# Nanobody substitutions at the interface with a Pontibacter SecDF domain protein

The target is a SecDF P1 head subdomain domain-containing protein from Pontibacter.

Target sequence: MKSVLTIVLFLLSYSETIAQEKLQTGQYLFSETGTAIVRLKGTDEVFSVNPEPVLTIQDFEEAIVGYAQAPKGRSRVLLIKLSPEGQRKFREFTLQNIGKMSGTVISGELYTAIEIMTMVDIQYLEIRMPGTKRSTKQLVNDLNAEIARNNK

Starting nanobody, numbered sequentially along the chain: QVQLQESGGGTVQPGGSLKLSCSAAPEILNDSTILGWFRQAPGQEREFVAGILWSDGRTYYADSVKGRFTISRDNAMNAVYLQMNSVKAEDTAVYYCAASSRGYFTTRASYWDYWGQGTQVTVSS

The two are predicted to dock like this:
């Protein structure tokens, strides 16, 4: 019995190492049965996500630097413009998953963790992160390069 | 101008009770609005305490306050309340009313758009 448990724990650890290859950039549904494990950037919080994305890089048209109100004044945000199809997918996804958690992964890192409260019909995903204008701008540039490589 | 205004802070003994109030400007209230409370102890970041969806009254609580604090709303008065029971020393903080109208919930303060000015709660014997 202990030998079987040890083998299973080793295999789960080995599988987790393989499954920890970067998730593709996209939008993901959180699930207790999800096999991908990601940490919310800037925190110790870890989430299980469904590794099949709801939105992919093909649904992103461009990234830009934006600004939003925050407790300490205005802060920089990453805005990701959804294609018309991406917007329809996101609207339907949020309508069908009220009460569930979702988040945006960029280059294997989880940037948001939100609970869907109502249907959300938006053209832009907002990624609110602390940092200098330079760090947000670099992420925007990197994401746009990824979009260009994948969307022709 | 003033979108949210708190009241009801003060000093309370451990194990005691206190009720905080927040009035909200009607223009920020809609079916996608969540109202809530954050708190900030000295040297700490703002921490989520409780939230309530304006439209249907669904509530959210931080684990540290579940069973002790109750959030409620009064739609006629455009108000939200935080009933604090069985208070502990670690509940000492400035309490902020906050609101977001984005259609989703998060405990991260940076995603909340409207903030009150804060009211001090001090738990001391």
């Amino acid at each position: 019995m202990k030998s079987v448990l040890t083998i299973v724990l080793f295999l789960l650890s080995y599988s987790e190492t393989i499954a920890q290859e970067k998730l593709q950039t996209g939008q993901y549904l959180f699930s207790e049965t999800g096999t991908a494990i990601v940490r919310l950037k800037g925190t110790d919080e870890v989430f299980s996500v469904n590794p099949e994305p709801v939105l992919t890089i093909q649904d992103f048209e461009e990234a830009i630097v934006g600004y939003a109100q925050a407790p300490k004044g205005r802060s920089r945000v990453l805005l990701i413009k959804l294609s018309p199809e991406g917007q329809r997918k996101f609207r339907e996804f949020t309508l069908q998953n009220i009460g569930k958690m979702s988040g945006t992964v960029i280059s294997g890192e989880l940037y948001t963790a939100i609970e869907i409260m109502t249907m959300v019909d938006i053209q832009y995903l907002e990624i609110r992160m602390p940092g200098t204008k330079r760090s947000t701008k670099q992420l925007v540039n990197d994401l746009n390069a990824e979009i260009a490589r994948n969307n022709k | 101008q003033v979108q949210l205004q708190e009241s009801g802070g003060g000093t309370v003994q451990p194990g005691g009770s206190l009720k905080l109030s927040c009035s909200a400007a009607p223009e920020i209230l809609n079916d996608s609005t969540i109202l809530g409370w954050f708190r900030q102890a000295p040297g700490q970041e703002r921490e989520f305490v409780a939230g309530i969806l304006w439209s249907d009254g669904r509530t959210y609580y931080a684990d540290s306050v579940k069973g002790r604090f109750t959030i409620s709303r009064d739609n006629a008065m455009n108000a939200v309340y935080l009933q604090m029971n069985s208070v502990k020393a670690e509940d000492t903080a400035v309490y902020y009313c906050a609101a977001s109208s984005r259609g989703y919930f998060t405990t991260r303060a940076s995603y909340w758009d409207y903030w009150g000015q804060g009211t001090q709660v001090t738990v001391s014997s």

All structures and binding effects described here are computed predictions, not measurements.

## 1. S110L

Binder S110, in CDR3, makes a backbone hydrogen bond with target R128. The S110L mutant, set against the starting nanobody, is predicted to be a far stronger binder. Leucine keeps the hydrogen bond and also packs against R128, probably covering the nonpolar stem of the arginine in a way that serine cannot. This mutant becomes the parent sequence, the best design so far and the one on which further substitutions are made.

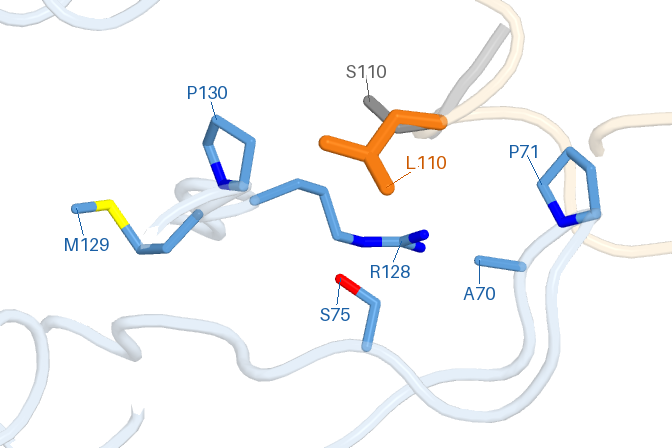
S110L with target A70, P71, S75, R128, M129 and P130, showing the old side chain in gray, the new one in orange and target residues in blue. Dashes in these pictures mark polar contacts in a single prediction; the discussion ignores those that don't recur across predictions.

## 2. I34A

Binder I34, in CDR1, rests against target M117. The binder with I34A is a weaker predicted hit than the parent sequence and is set aside. Alanine still touches M117, but binder S32 loses a hydrogen bond to target T118. With these neighbors, the smaller side chain may hold CDR1 less well in place.

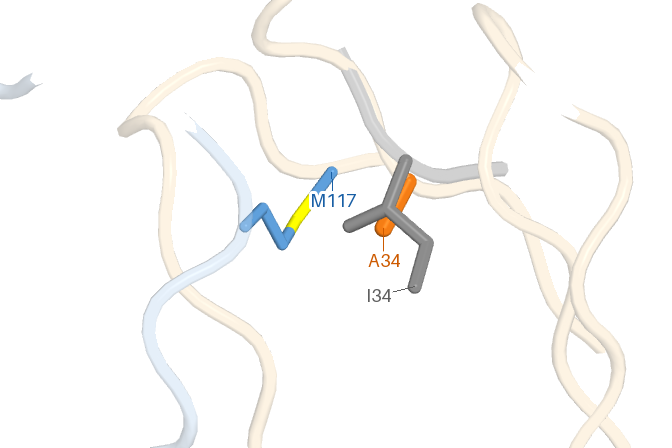
I34A beside target M117.

## 3. R102K

Binder R102, in CDR3, forms a salt bridge with target E126 while lying near the like charge of target R128. The R102K mutant should bind more tightly than the parent sequence, according to the prediction. Lysine retains both the salt bridge and the positive neighbor, so the contacts do not explain the gain, although its smaller charged group may fit more easily beside R128. R102K is carried forward.

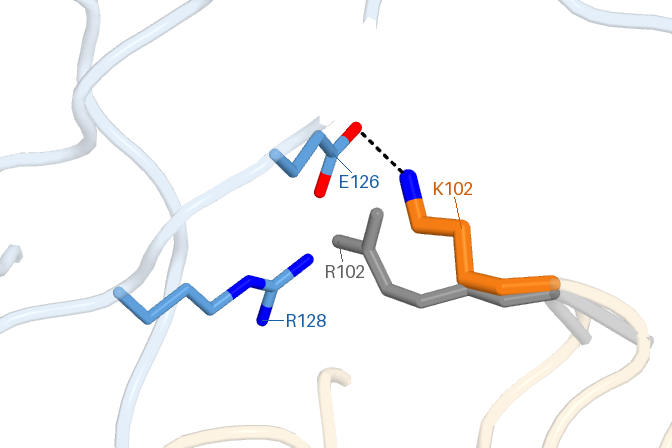
R102K with target E126 and R128.

## 4. I34A with K102 present

Binder I34, still in contact with target M117, is shortened in the parent sequence that now carries K102. Once I34A is made, the modelled interaction is undermined. As before, alanine reaches M117 while the hydrogen bond from binder S32 to target T118 disappears. The change at position 102 apparently does not offset this, and I34 stays.

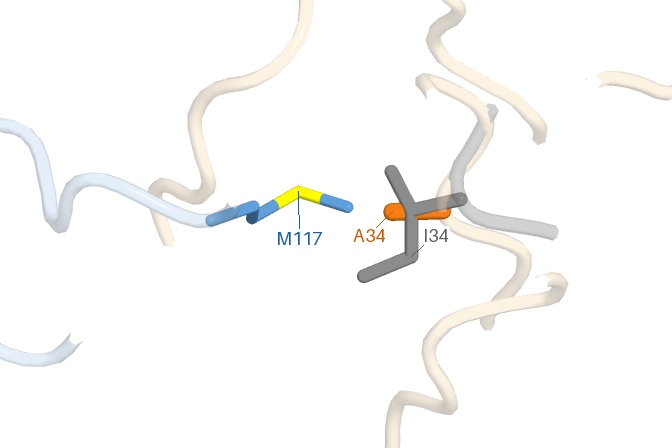
I34A and target M117.

## 5. R58Y

Binder R58, in CDR2, only grazes target I98, E115, I116 and M117. Compared with the parent sequence, R58Y produces far looser predicted binding and is dropped. The mutant cannot be placed reliably on the target, so its contacts are unknown. A flexible cation may suit the surroundings of the acidic E115 better than a rigid aromatic ring does.

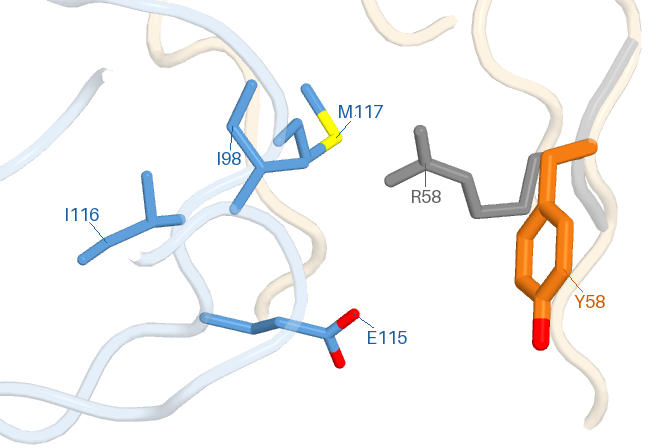
R58Y laid onto the parent's pose, with target I98, E115, I116 and M117.

## 6. W112H

Binder W112, in CDR3, makes only light contact with target Q69, A70 and R128. The W112H mutant is computed to be a much weaker binder than the parent sequence and is not kept. No dependable binding geometry emerges. The sparse contacts do not account for so large a loss; the tryptophan may instead support the shape of CDR3.

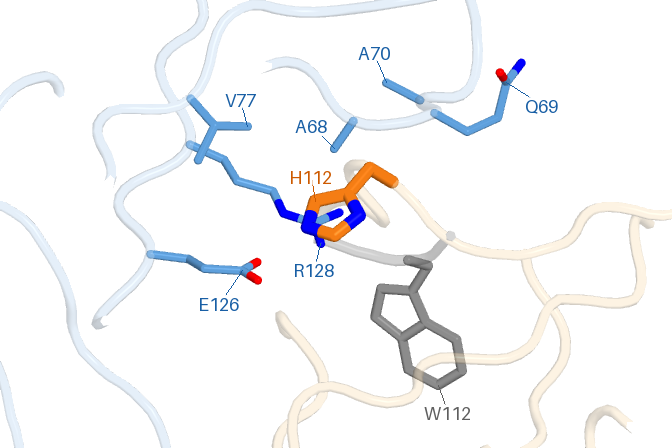
W112H superimposed on the parent's pose, with target A68, Q69, A70, V77, E126 and R128.

## 7. F105V

Binder F105, in CDR3, pairs its backbone with that of target E115 and packs against E115 and M117. With F105V, the binder is a predicted hit comparable to the parent sequence, which stays unchanged.

Valine keeps the backbone hydrogen bond and the M117 contact but no longer packs against E115. Binder L53 gains contact with target T118, and binder R58 with target I98 and M117. Meanwhile, binder S32 and Y60 lose their hydrogen bonds to target T118 and E115, respectively, and binder R46 loses its packing against target P71. These gains and losses plausibly cancel.

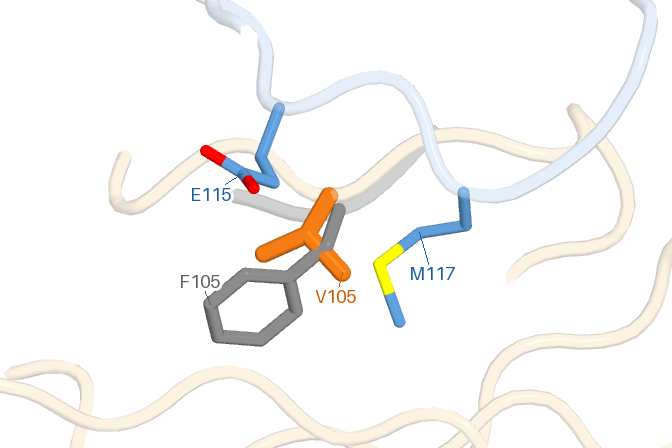
F105V with target E115 and M117.

## 8. L53N and D56N

Both substitutions lie in binder CDR2, where L53 sits against target M117 and D56 has no persistent target contact. The double mutant is expected to bind more tightly than the parent sequence. N53 keeps the M117 contact, N56 also lacks a steady partner, and binder R58 gains a salt bridge with target E115. Removing the negative charge at 56 may free R58 to pair with E115, but neither substitution is tested alone. Both are carried forward.

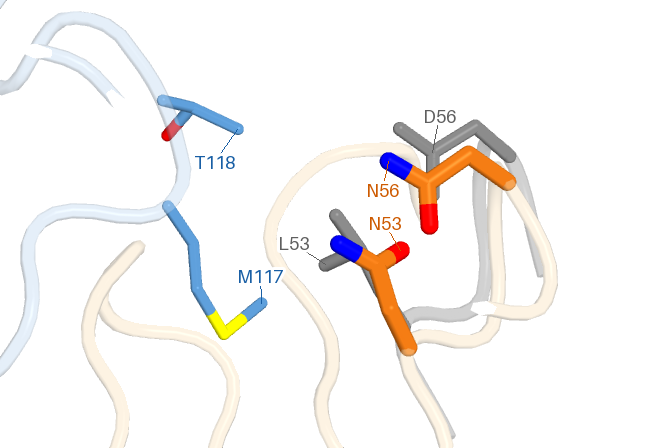
L53N and D56N with target M117 and T118.

## 9. S32D

In the current parent sequence, binder S32 of CDR1 just brushes target M117 and T118. Once S32D is made, the predicted interaction is weakened, so serine stays. Aspartate does form a hydrogen bond with T118, but that bond may not repay the cost of drawing a charged group partly out of water.

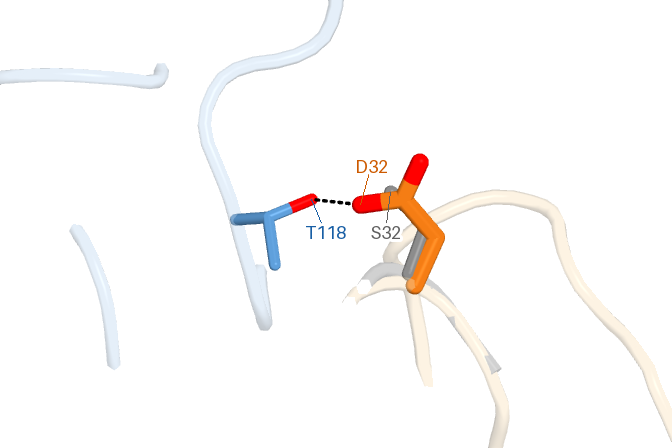
S32D beside target T118.

## 10. R108L

Binder R108, in CDR3, has marginal contact with the target's L40, Y111 and P130. R108L produces looser computed binding than the parent sequence and is discarded. Leucine skims only L40. Binder Y111 gains packing against target T112, while binder L110 loses a contact it has in the parent with target M129. A small, unfavorable shift of the loop could underlie the result.

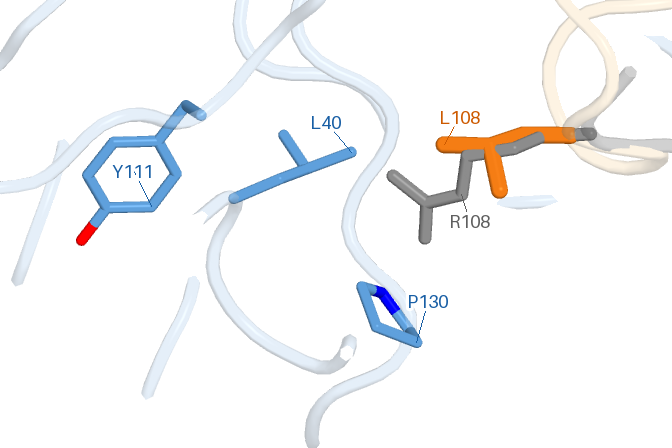
R108L with target L40, Y111 and P130.

## 11. F105K

F105K puts a charge where the binder's phenylalanine lies against target E115 and M117. Set against the parent sequence, the mutant is predicted to be a far weaker binder, and it is rejected. Its placement on the target is uncertain. Lysine could in principle pair with E115, but the earlier tolerance of valine suggests that nonpolar contact with M117 matters more here.

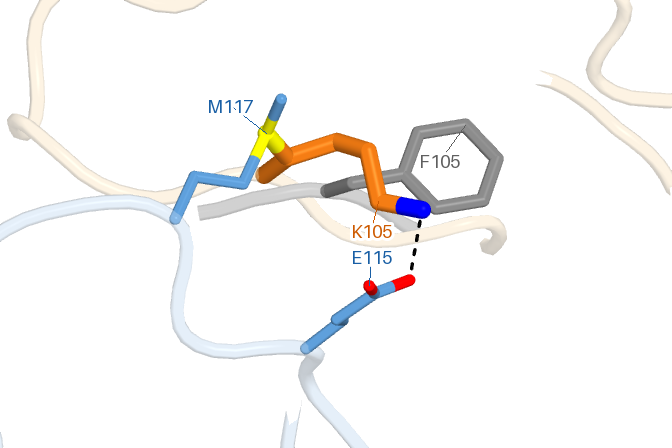
F105K with target E115 and M117.

## 12. F105N and Y111F

Binder F105 contacts target E115 and M117, while binder Y111, also in CDR3, packs against target R128 and hydrogen bonds to its backbone. The binder with F105N and Y111F is a much weaker predicted hit than the parent sequence, and neither substitution is kept. No reliable complex is obtained. Asparagine makes position 105 polar and phenylalanine removes the hydroxyl at 111, so either or both could be responsible.

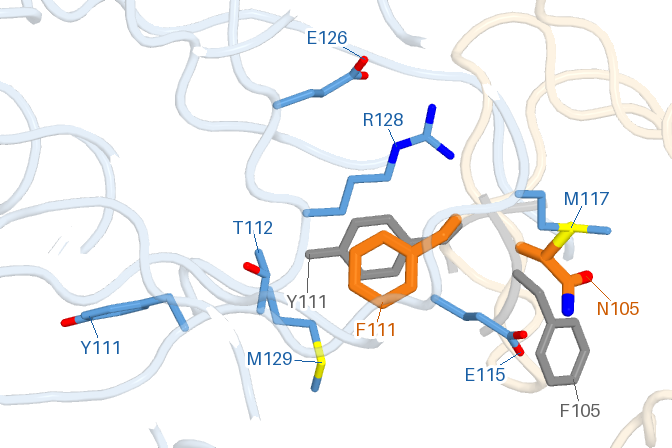
F105N and Y111F with the target's Y111, T112, E115, M117, E126, R128 and M129.

## 13. N53R and F105L

Binder N53 and F105 both touch target M117, and F105 also engages target E115. The mutant carrying N53R and F105L is expected to bind far less tightly than the parent sequence and is set aside. It has no well-defined position on the target. A long cation and a reshaped hydrophobic neighbor may disrupt packing around M117, but their effects cannot be separated.

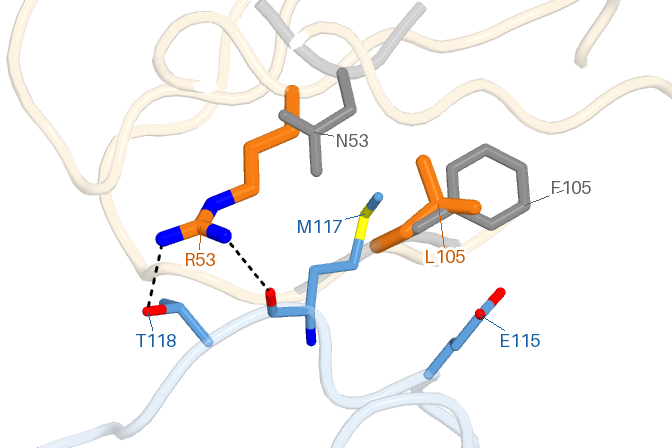
N53R and F105L with target E115, M117 and T118.

## 14. I34A with N53 and N56 present

Binder I34 still packs against target M117, now in a parent sequence with the altered CDR2. Once I34A is made, the modelled interaction is strengthened, and the substitution is carried forward.

Alanine retains the M117 contact and binder F105 stops packing against target E115, which does not itself explain a gain. The same substitution was unfavorable in mutants 2 and 4, where it cost the hydrogen bond between binder S32 and target T118. This parent has no steady bond there to lose, and its CDR2 substitutions may also change which side chain fits best around M117.

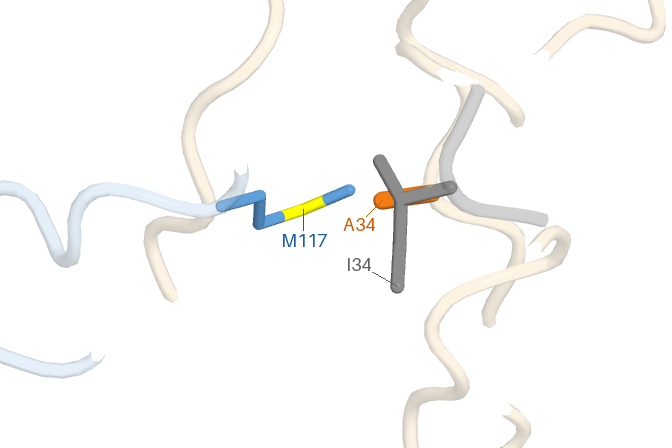
I34A next to target M117.

## 15. L110Y

Binder L110 makes a backbone hydrogen bond with target R128 and packs against R128 and M129. Compared with the parent sequence, L110Y produces equivalent predicted binding, so leucine stays. Tyrosine keeps the R128 interactions and trades M129 for target P130, while binder R108 gains a salt bridge with target E45. Either large side chain appears able to cover R128.

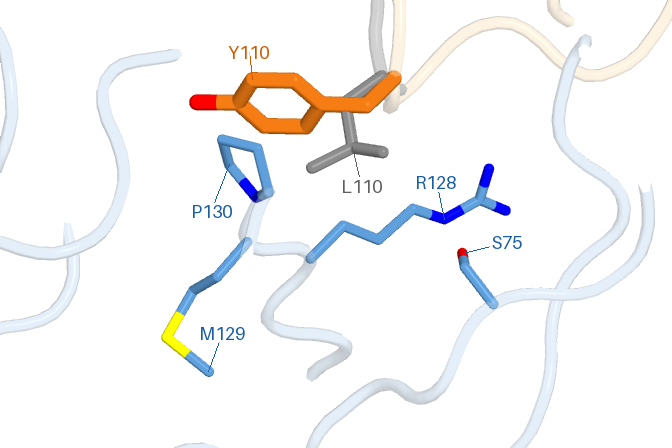
L110Y with target S75, R128, M129 and P130.

## 16. Y111R

Binder Y111 lies against target R128 and hydrogen bonds to its backbone. The Y111R mutant is computed to be a far weaker binder than the parent sequence and is dropped. Arginine still contacts R128, but its hydrogen bond goes to the backbone of target E126, and the packing of binder L110 shifts from R128 to target P130. Repulsion between the arginines is a likely cause.

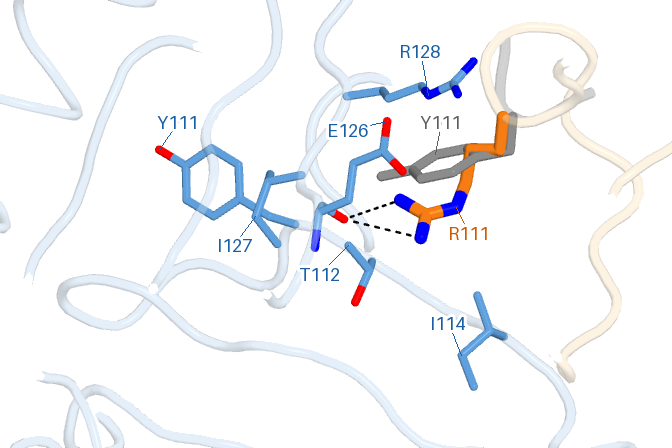
Binder Y111R with the target's Y111, T112, I114, E126, I127 and R128.

## 17. G103H and L110N

In CDR3, binder G103 pairs with the backbone of target M117 and T118, while L110 covers target R128 and M129. The binder with G103H and L110N is a far weaker predicted hit than the parent sequence, which is retained.

Histidine preserves the backbone pairing, adds a hydrogen bond to T118 and touches target V120. Binder Y111 also gains a backbone hydrogen bond with R128. N110 keeps its own backbone bond but loses the leucine's packing. That loss is a plausible cause given mutant 1, although a penalty from replacing the flexible glycine cannot be excluded.

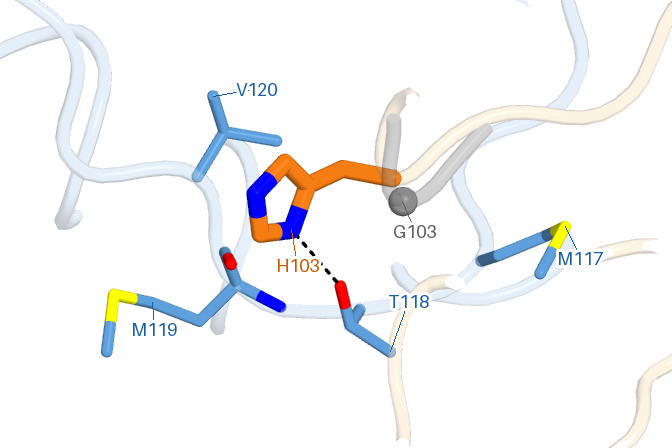
G103H with target M117, T118, M119 and V120.

## Final design and target preferences

The best design is mutant 14, which carries I34A, L53N, D56N, R102K and S110L. It is predicted to bind far better than the starting nanobody, and its interface is modelled with confidence.

Final sequence: QVQLQESGGGTVQPGGSLKLSCSAAPEILNDSTALGWFRQAPGQEREFVAGINWSNGRTYYADSVKGRFTISRDNAMNAVYLQMNSVKAEDTAVYYCAASSKGYFTTRALYWDYWGQGTQVTVSS

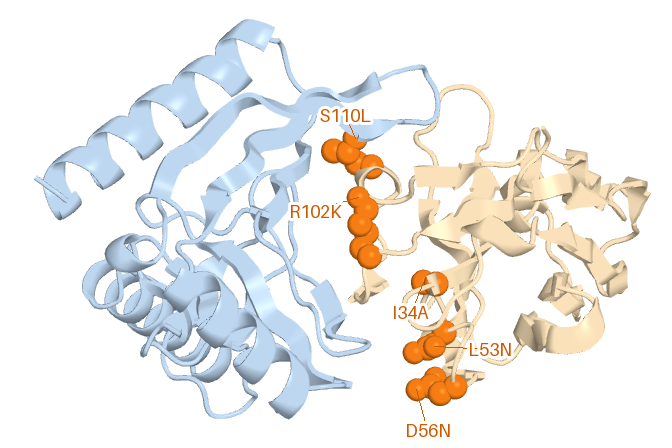
The final complex, with the target in pale blue, the binder in pale orange and side chains that differ from the start as orange spheres.

The predictions favor a binder that engages both target I114 to T118 and target E126 to M129. Along the first stretch, binder G103 and F105 supply backbone pairing, Y104 covers target I114, and R58 and Y60 provide charged and polar partners for target E115. Around target M117, the favored binder residues are a nonpolar one at 105 (phenylalanine, or valine in an earlier parent) and N53, introduced together with N56. Alanine at 34 helps only once that pair is present.

Along the second stretch, the predictions favor lysine at binder position 102 for target E126. Target R128 is best covered by leucine or tyrosine at 110 and tyrosine at 111, with binder D113 supplying a salt bridge. The binder's framework residues R46 and W115 rest against target P71. Like D113, Y60 and Y104, they are never varied.

The predictions disfavor positive charge at binder positions 105 and 111, aspartate at 32 and a small polar residue at 110. They also disfavor the tested replacements of R58, R108 and W112, so light contact with the target does not make a residue safe to change.